Client: The site consists largely of strands, where backbone hydrogen-bonding groups lie beside a mix of greasy and polar side chains. How does a small protein satisfy both kinds of chemistry? The target is an adhesin domain-containing protein from Microbacterium imperiale, possibly just one domain of it.

Target sequence: MCVAGVVALRGSDTDLSFSGECDRVEIEGAGLDVDLSDARVATVVVRGDRIEVDLADVDALEVTGQAADIDADMIGSLSVAGDRNVVDGDEISAVSVSGNDNRVHADRLGSVEQAGDRNDIRPD

Starting minibinder, 64 residues: QTYFKKANEKLIFKVPGFTVTIDFKDGESEVEIIPLSENDFKFIIKTFKDGKVTERDLYILSSN

Predicted structure:
Amino acid sequence: MCVAGVVALRGSDTDLSFSGECDRVEIEGAGLDVDLSDARVATVVVRGDRIEVDLADVDALEVTGQAADIDADMIGSLSVAGDRNVVDGDEISAVSVSGNDNRVHADRLGSVEQAGDRNDIRPD
Amino acid sequence: QTYFKKANEKLIFKVPGFTVTIDFKDGESEVEIIPLSENDFKFIIKTFKDGKVTERDLYILSSN
Repeated sequence: MCVAGVVALRGSDTDLSFSGECDRVEIEGAGLDVDLSDARVATVVVRGDRIEVDLADVDALEVTGQAADIDADMIGSLSVAGDRNVVDGDEISAVSVSGNDNRVHADRLGSVEQAGDRNDIRPD
Repeated sequence: QTYFKKANEKLIFKVPGFTVTIDFKDGESEVEIIPLSENDFKFIIKTFKDGKVTERDLYILSSN
């Protein structure tokens, strides 16, 4: 059903995992814990507060909000807007960060653009 | 449809091509699934812990 389609999650304080294939997954809310590591998803969008996501490979990851905690294998493009968000990956090809106190670490890190204060964006 | 789950049990929700699993780590839960359309669902989740009830909504919306 979701192949070449979109799944949107909205909610709070719930633990979920996914399998299958989907073009785009949107996650909005607070305190969600979403495991996408067994799914094939091209684009992931995270909006809200204290959202945790596990990923494998994604073409694009967009994070808007506060205190997200995201682990991935490979990220093509990463966009982070907000505060105290944490993203860890094996490889991130392009990063754009705006806001404060964000952390983006990867074993291999490509291009970086950033604005704001106290952001920590560096290879591991 | 209403489901009753013990702590650490799972609710598996399948649509074609995609499987969603909800994990109830916090305690016993009552889950009501309300179809909003053919591909859109609302889950009302009540969790019972330490004599208290908390309630939250979860929406799973999909399109092609």

Consultant: All the structures and outcomes here are computed rather than measured. The starting binder pairs backbone to backbone with the target along two strands. Binder T19, T21 and D23 bond to target S19, S17 and D15, while binder Y59, L61 and S63 bond to target R10, A8 and V6. Intervening side chains meet target V7, L9, L16 and F18. Each round makes a replacement in the running best, initially this starting design.

Client: The first replacement is R to P at position 56. The arginine lies against target D13 and hydrogen-bonds to its backbone and to target T14. What happens?

Consultant: By the model, the design is far less likely to bind, and no reliable pose emerges. Proline lacks both arginine's long polar side chain and a backbone NH, so it probably sacrifices those bonds and disturbs the strand. R56 stays.

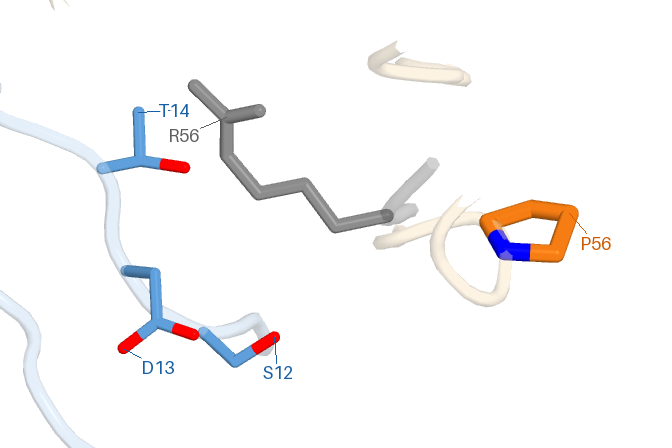
R to P at position 56, with the old side chain gray, the new one orange and target S12, D13 and T14 blue. Dashes in these pictures mark polar contacts in a single prediction; the text follows the consensus of the predictions, so the two can differ.

Client: What about D to H at position 23, where the aspartate pairs with target D15 through the backbone?

Consultant: The predicted chance of binding is about the same. Histidine keeps the pairing, rests on target D15 and L16, and hydrogen-bonds to target S17. Binder P16 loses its backbone bond to target M1, which may offset the gains. The replacement is not kept.

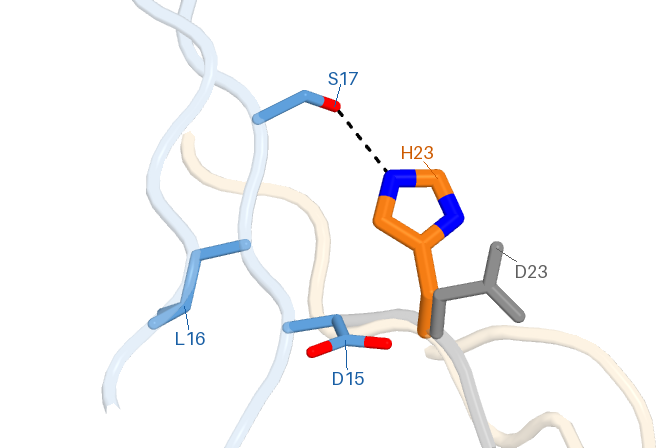
D to H at position 23, beside target D15, L16 and S17.

Client: And I to T at position 45? The isoleucine only grazes target T14.

Consultant: That design is less likely to bind, by the model. Threonine makes no lasting target contact. Binder V20 gains contact with target L16, but the bonds from binder P16 to target M1 and binder R56 to target T14 disappear, and binder D23 sits near the like-charged target D15. Isoleucine may support the binder's own fold, and it stays.

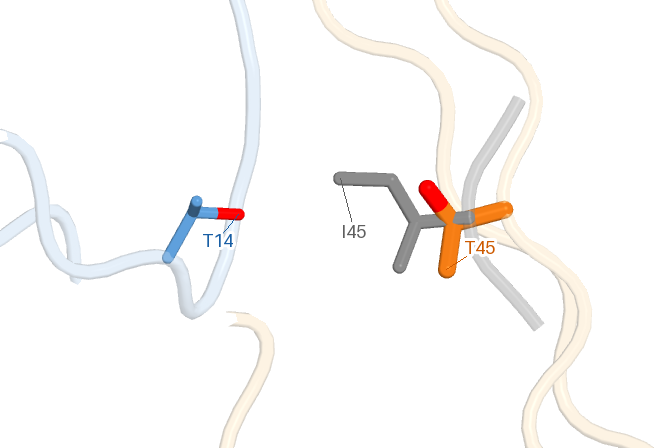
I to T at position 45, shown with target T14.

Client: Binder L61 touches target A8 and bonds to its backbone. How does L to Y at position 61 fare?

Consultant: The model finds binding about as likely as before. Tyrosine keeps both interactions, and binder D23 now leans on target D15. The backbone bond may matter more here than side-chain size. The running best is unchanged.

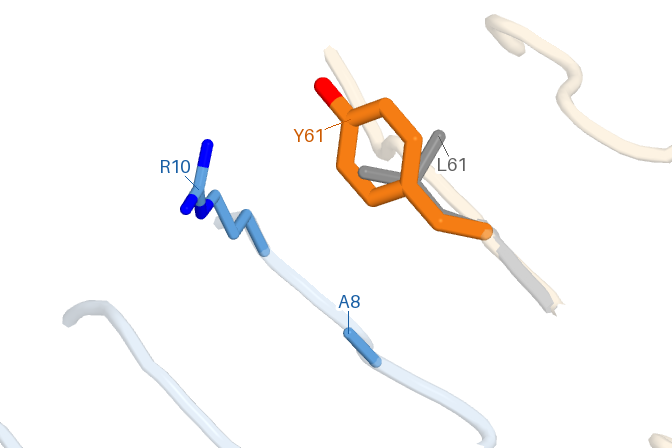
L to Y at position 61, near target A8 and R10.

Client: Next is L to I at position 58, where the leucine rests against target L16.

Consultant: Binding becomes far less likely in the model. The binder adopts a different pose, with I58 only brushing target S19 and G20. Isoleucine is similarly greasy but branches closer to the backbone, so its shape may not suit the original spot. It is dropped.

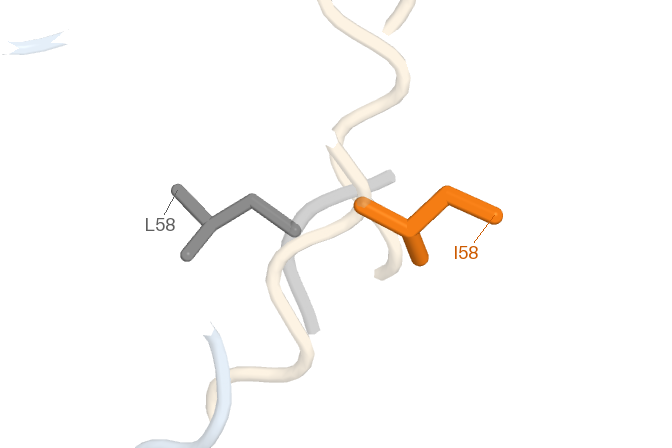
L to I at position 58, with the old binder superimposed on the new pose and no target residue near enough to draw.

Client: What about L to F at position 58, replacing that same leucine against target L16?

Consultant: This design is more likely to bind, by the model, and becomes the running best. Phenylalanine keeps target L16 and also reaches target L9 and R10. Binder V20 gains target L16 and binder L61 gains target R10, though binder F18 leaves target S19 and G20. The broad nonpolar ring probably bridges the two target strands better than leucine does.

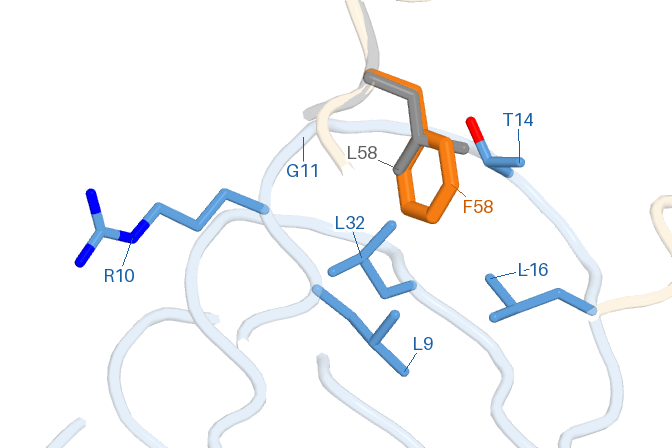
L to F at position 58, among target L9, R10, G11, T14, L16 and L32.

Client: The binder's terminal asparagine hydrogen-bonds to the backbone of target M1. What does N to V at position 64 do?

Consultant: It leaves the design far less likely to bind, according to the model. Valine makes only glancing contact with target M1, A4 and G5. Its side chain cannot hydrogen-bond, so a polar anchor at the end of the strand is probably lost. N64 stays.

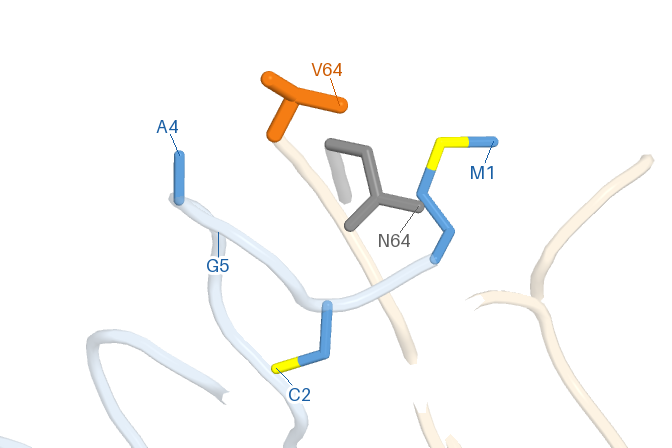
N to V at position 64, near target M1, C2, A4 and G5.

Client: And I to L at position 60, where the isoleucine sits against target L9?

Consultant: The modelled likelihood of binding falls sharply. Leucine gives up target L9 and merely skims target V7 and A8. Binder I22 takes up contact with target L16 as binder V20 loses it, and binder R56 loses a bond to the backbone of target S12. Isoleucine's branching favors strands and may aim it better at L9, so it remains.

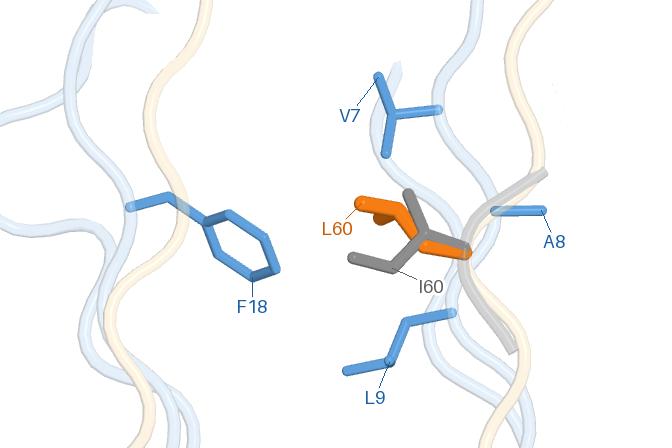
I to L at position 60, with target V7, A8, L9 and F18.

Client: Now D to F at position 23. The aspartate's contact is still its backbone bond to target D15.

Consultant: The model rates this design more likely to bind, making it the running best. Phenylalanine preserves the bond and lies across target D15, L16 and S17. Binder F58 gains target T14, while binder R56 loses its bond to target S12 and binder S62 leaves target V7. Removing a negative charge near D15 may help, but histidine does that too without a gain, so the more hydrophobic ring probably matters.

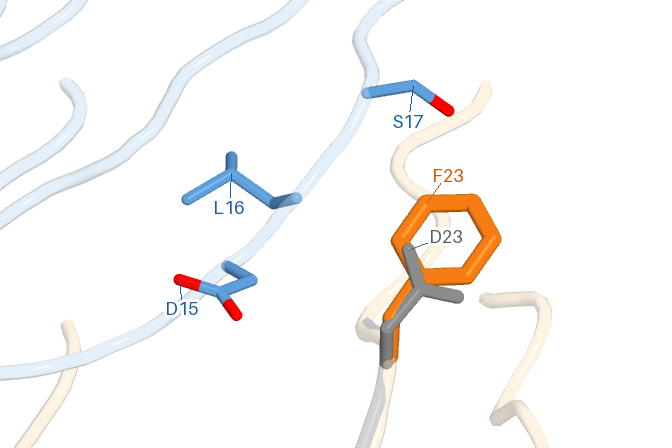
D to F at position 23, beside target D15, L16 and S17.

Client: How about R to H at position 56? Here the arginine touches target D13 and bonds to its backbone.

Consultant: With histidine, the design is far less likely to bind, by the model. H56 hydrogen-bonds to target T14 but loses D13, and binder F18 comes away from target C2. A shorter, mostly neutral side chain probably cannot reproduce arginine's reach and positive charge beside the acidic D13. Arginine stays.

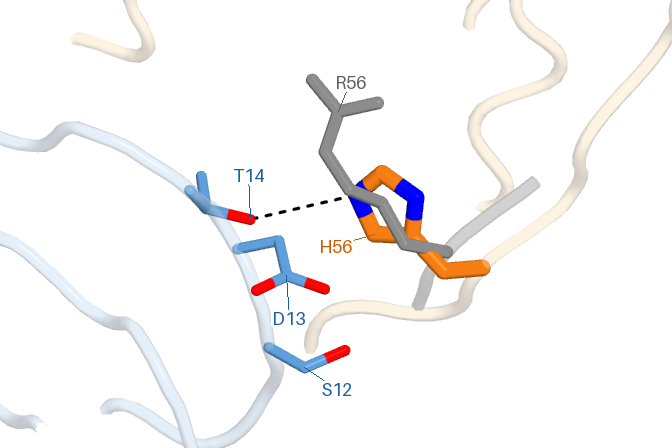
R to H at position 56, near target S12, D13 and T14.

Client: Binder F58 now contacts target L9, R10, T14 and L16. What follows from F to Q at position 58?

Consultant: A large drop in the predicted chance of binding. The pose changes, leaving glutamine only faintly touching target S19 and G20. A polar amide is probably a poor partner for the target's leucines, and it is not kept.

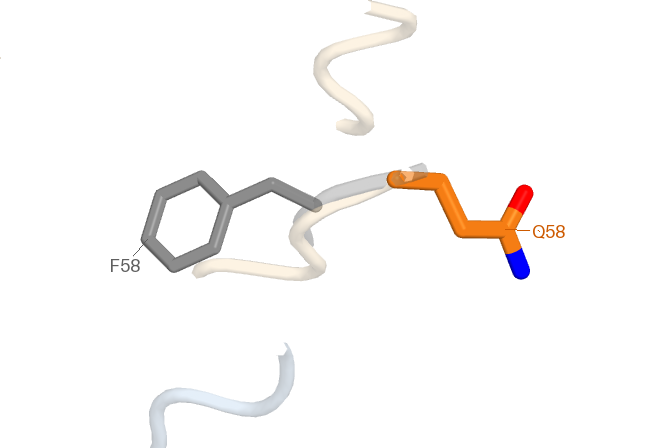
F to Q at position 58, with the old binder overlaid on the new pose and no target residue close enough to show.

Client: And F to H at position 58, starting from those same phenylalanine contacts?

Consultant: By the model, this too is far less likely to bind. The binder again sits differently, with histidine just grazing target S19 and G20. An aromatic ring alone seems insufficient when it is smaller and polar. F58 stays.

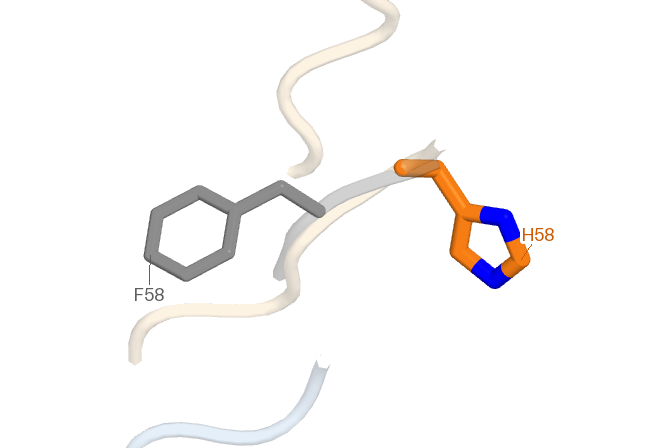
F to H at position 58, with the old binder superimposed on the new pose and no target residue within drawing range.

Client: What about F to M at position 58, again replacing the ring that spans target L9 and L16?

Consultant: Binding is less likely in the model, though the drop is smaller than with glutamine or histidine. Methionine touches target R10, G11, T14, L16 and L32 but misses L9. Binder I22 replaces binder V20 against target L16, and binder S62 regains target V7. A flexible greasy chain seems to hold the pose while filling the space less well than phenylalanine, which remains.

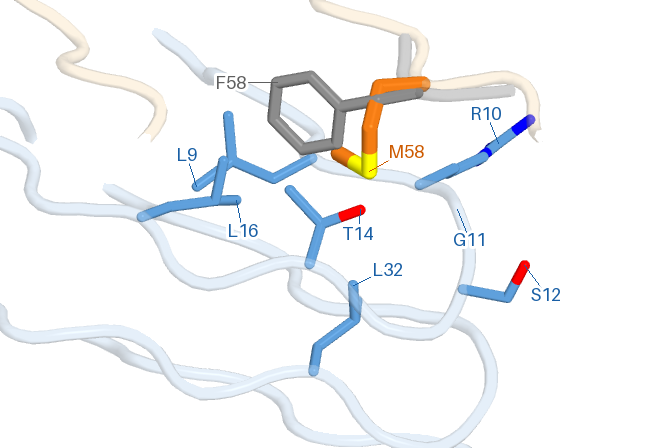
F to M at position 58, among target L9, R10, G11, S12, T14, L16 and L32.

Client: I to T at position 45 comes up again, now with F23 and F58 in the binder. The isoleucine still only brushes target T14.

Consultant: This time the model finds the design far less likely to bind. Threonine again has no stable target contact, and the interface contacts do not explain so large a loss. Weaker packing within the binder is a possibility. I45 stays.

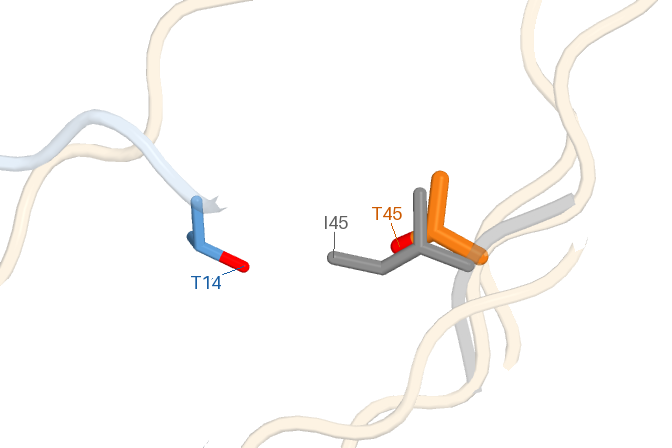
I to T at position 45, shown with target T14.

Client: What of D to Q at position 57? The aspartate lightly touches target R10, G11 and S12.

Consultant: The replacement makes predicted binding less likely and is dropped. Glutamine has the same faint contacts, while binder F58 loses target T14 and binder S62 gains target V7. Aspartate's charge may attract target R10 from a distance, though no salt bridge is evident.

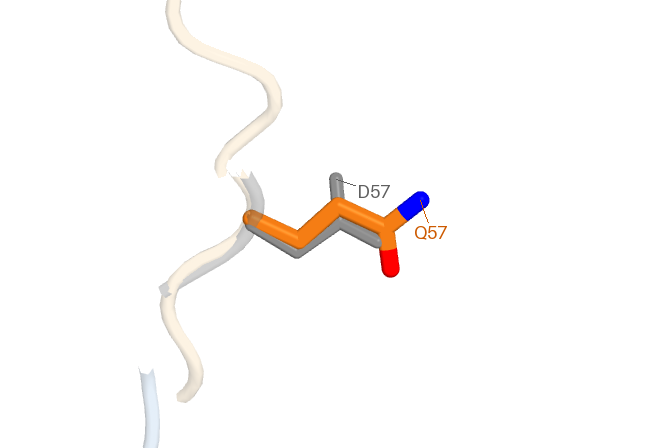
D to Q at position 57, with no target residue near enough to draw.

Client: And R to F at position 56, where the arginine lies on target D13 and bonds to its backbone?

Consultant: The design is much less likely to bind, by the model. In a different pose, phenylalanine meets another patch, including target V7, F18, C22, V25 and V41. The ring cannot supply arginine's charge or side-chain hydrogen bonds, and the new greasy contacts apparently do not compensate. R56 stays.

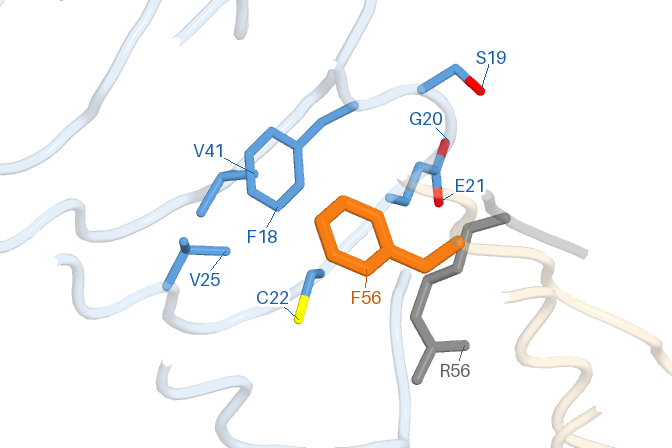
R to F at position 56, with the old binder overlaid on the new pose and target F18, S19, G20, E21, C22, V25 and V41 drawn.

Client: Binder V20 rests on target L16. How does V to Y at position 20 turn out?

Consultant: The model makes it less likely to bind. Tyrosine contacts target F18 instead of L16, while binder F18 gains target G20 and binder F58 gains target L32. The bulky ring may crowd a space that suits valine, so V20 stays.

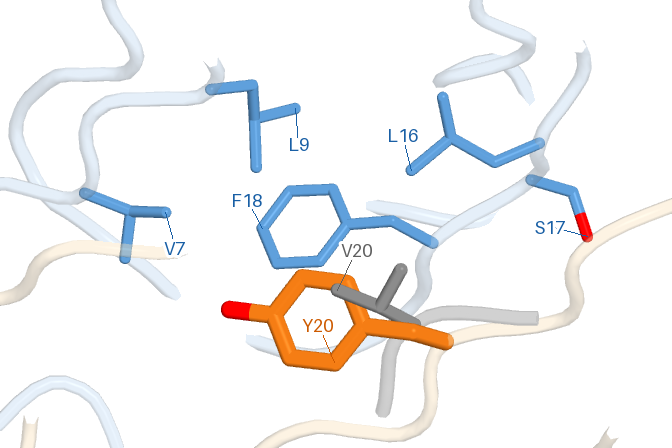
V to Y at position 20, among target V7, L9, L16, S17 and F18.

Client: Which design is best overall?

Consultant: The one carrying L to F at position 58 and D to F at position 23. By the model, it is far more likely to bind than the starting design, and its interface is predicted with confidence.

Final sequence: QTYFKKANEKLIFKVPGFTVTIFFKDGESEVEIIPLSENDFKFIIKTFKDGKVTERDFYILSSN

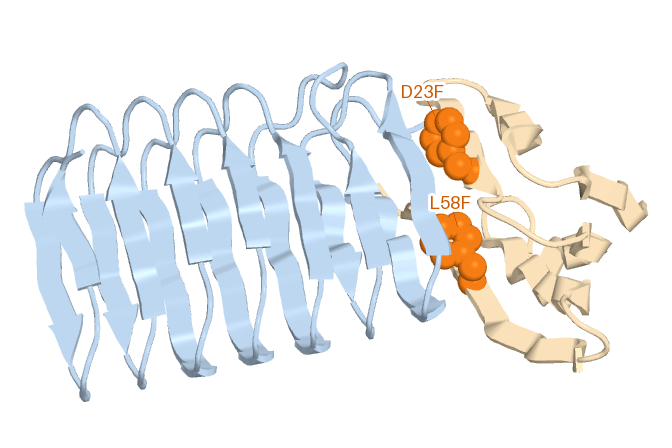
The whole final complex, with the target pale blue, the binder pale orange and the side chains that differ from the start as orange spheres.

Client: So what does this target want from a binder?

Consultant: The predictions favor two binder strands paired with the target's backbone, through binder positions 19, 21 and 23 on one side and 59, 61 and 63 on the other. Between them, they favor closely fitted nonpolar side chains: binder F18 against target C2, V7 and F18, a compact valine at 20 against target L16, isoleucine at 60 against target L9, and phenylalanine at 58 bridging both leucines. Another phenylalanine at 23 covers target D15 to S17, while position 61 accepts leucine or tyrosine.

At the edges, they favor arginine at binder position 56 beside target D13, aspartate at 57 and asparagine at 64. They argue against polar residues or isoleucine at 58, leucine at 60, tyrosine at 20, and proline or an aromatic ring at 56. They also disfavor threonine at 45, even though the isoleucine there hardly meets the target.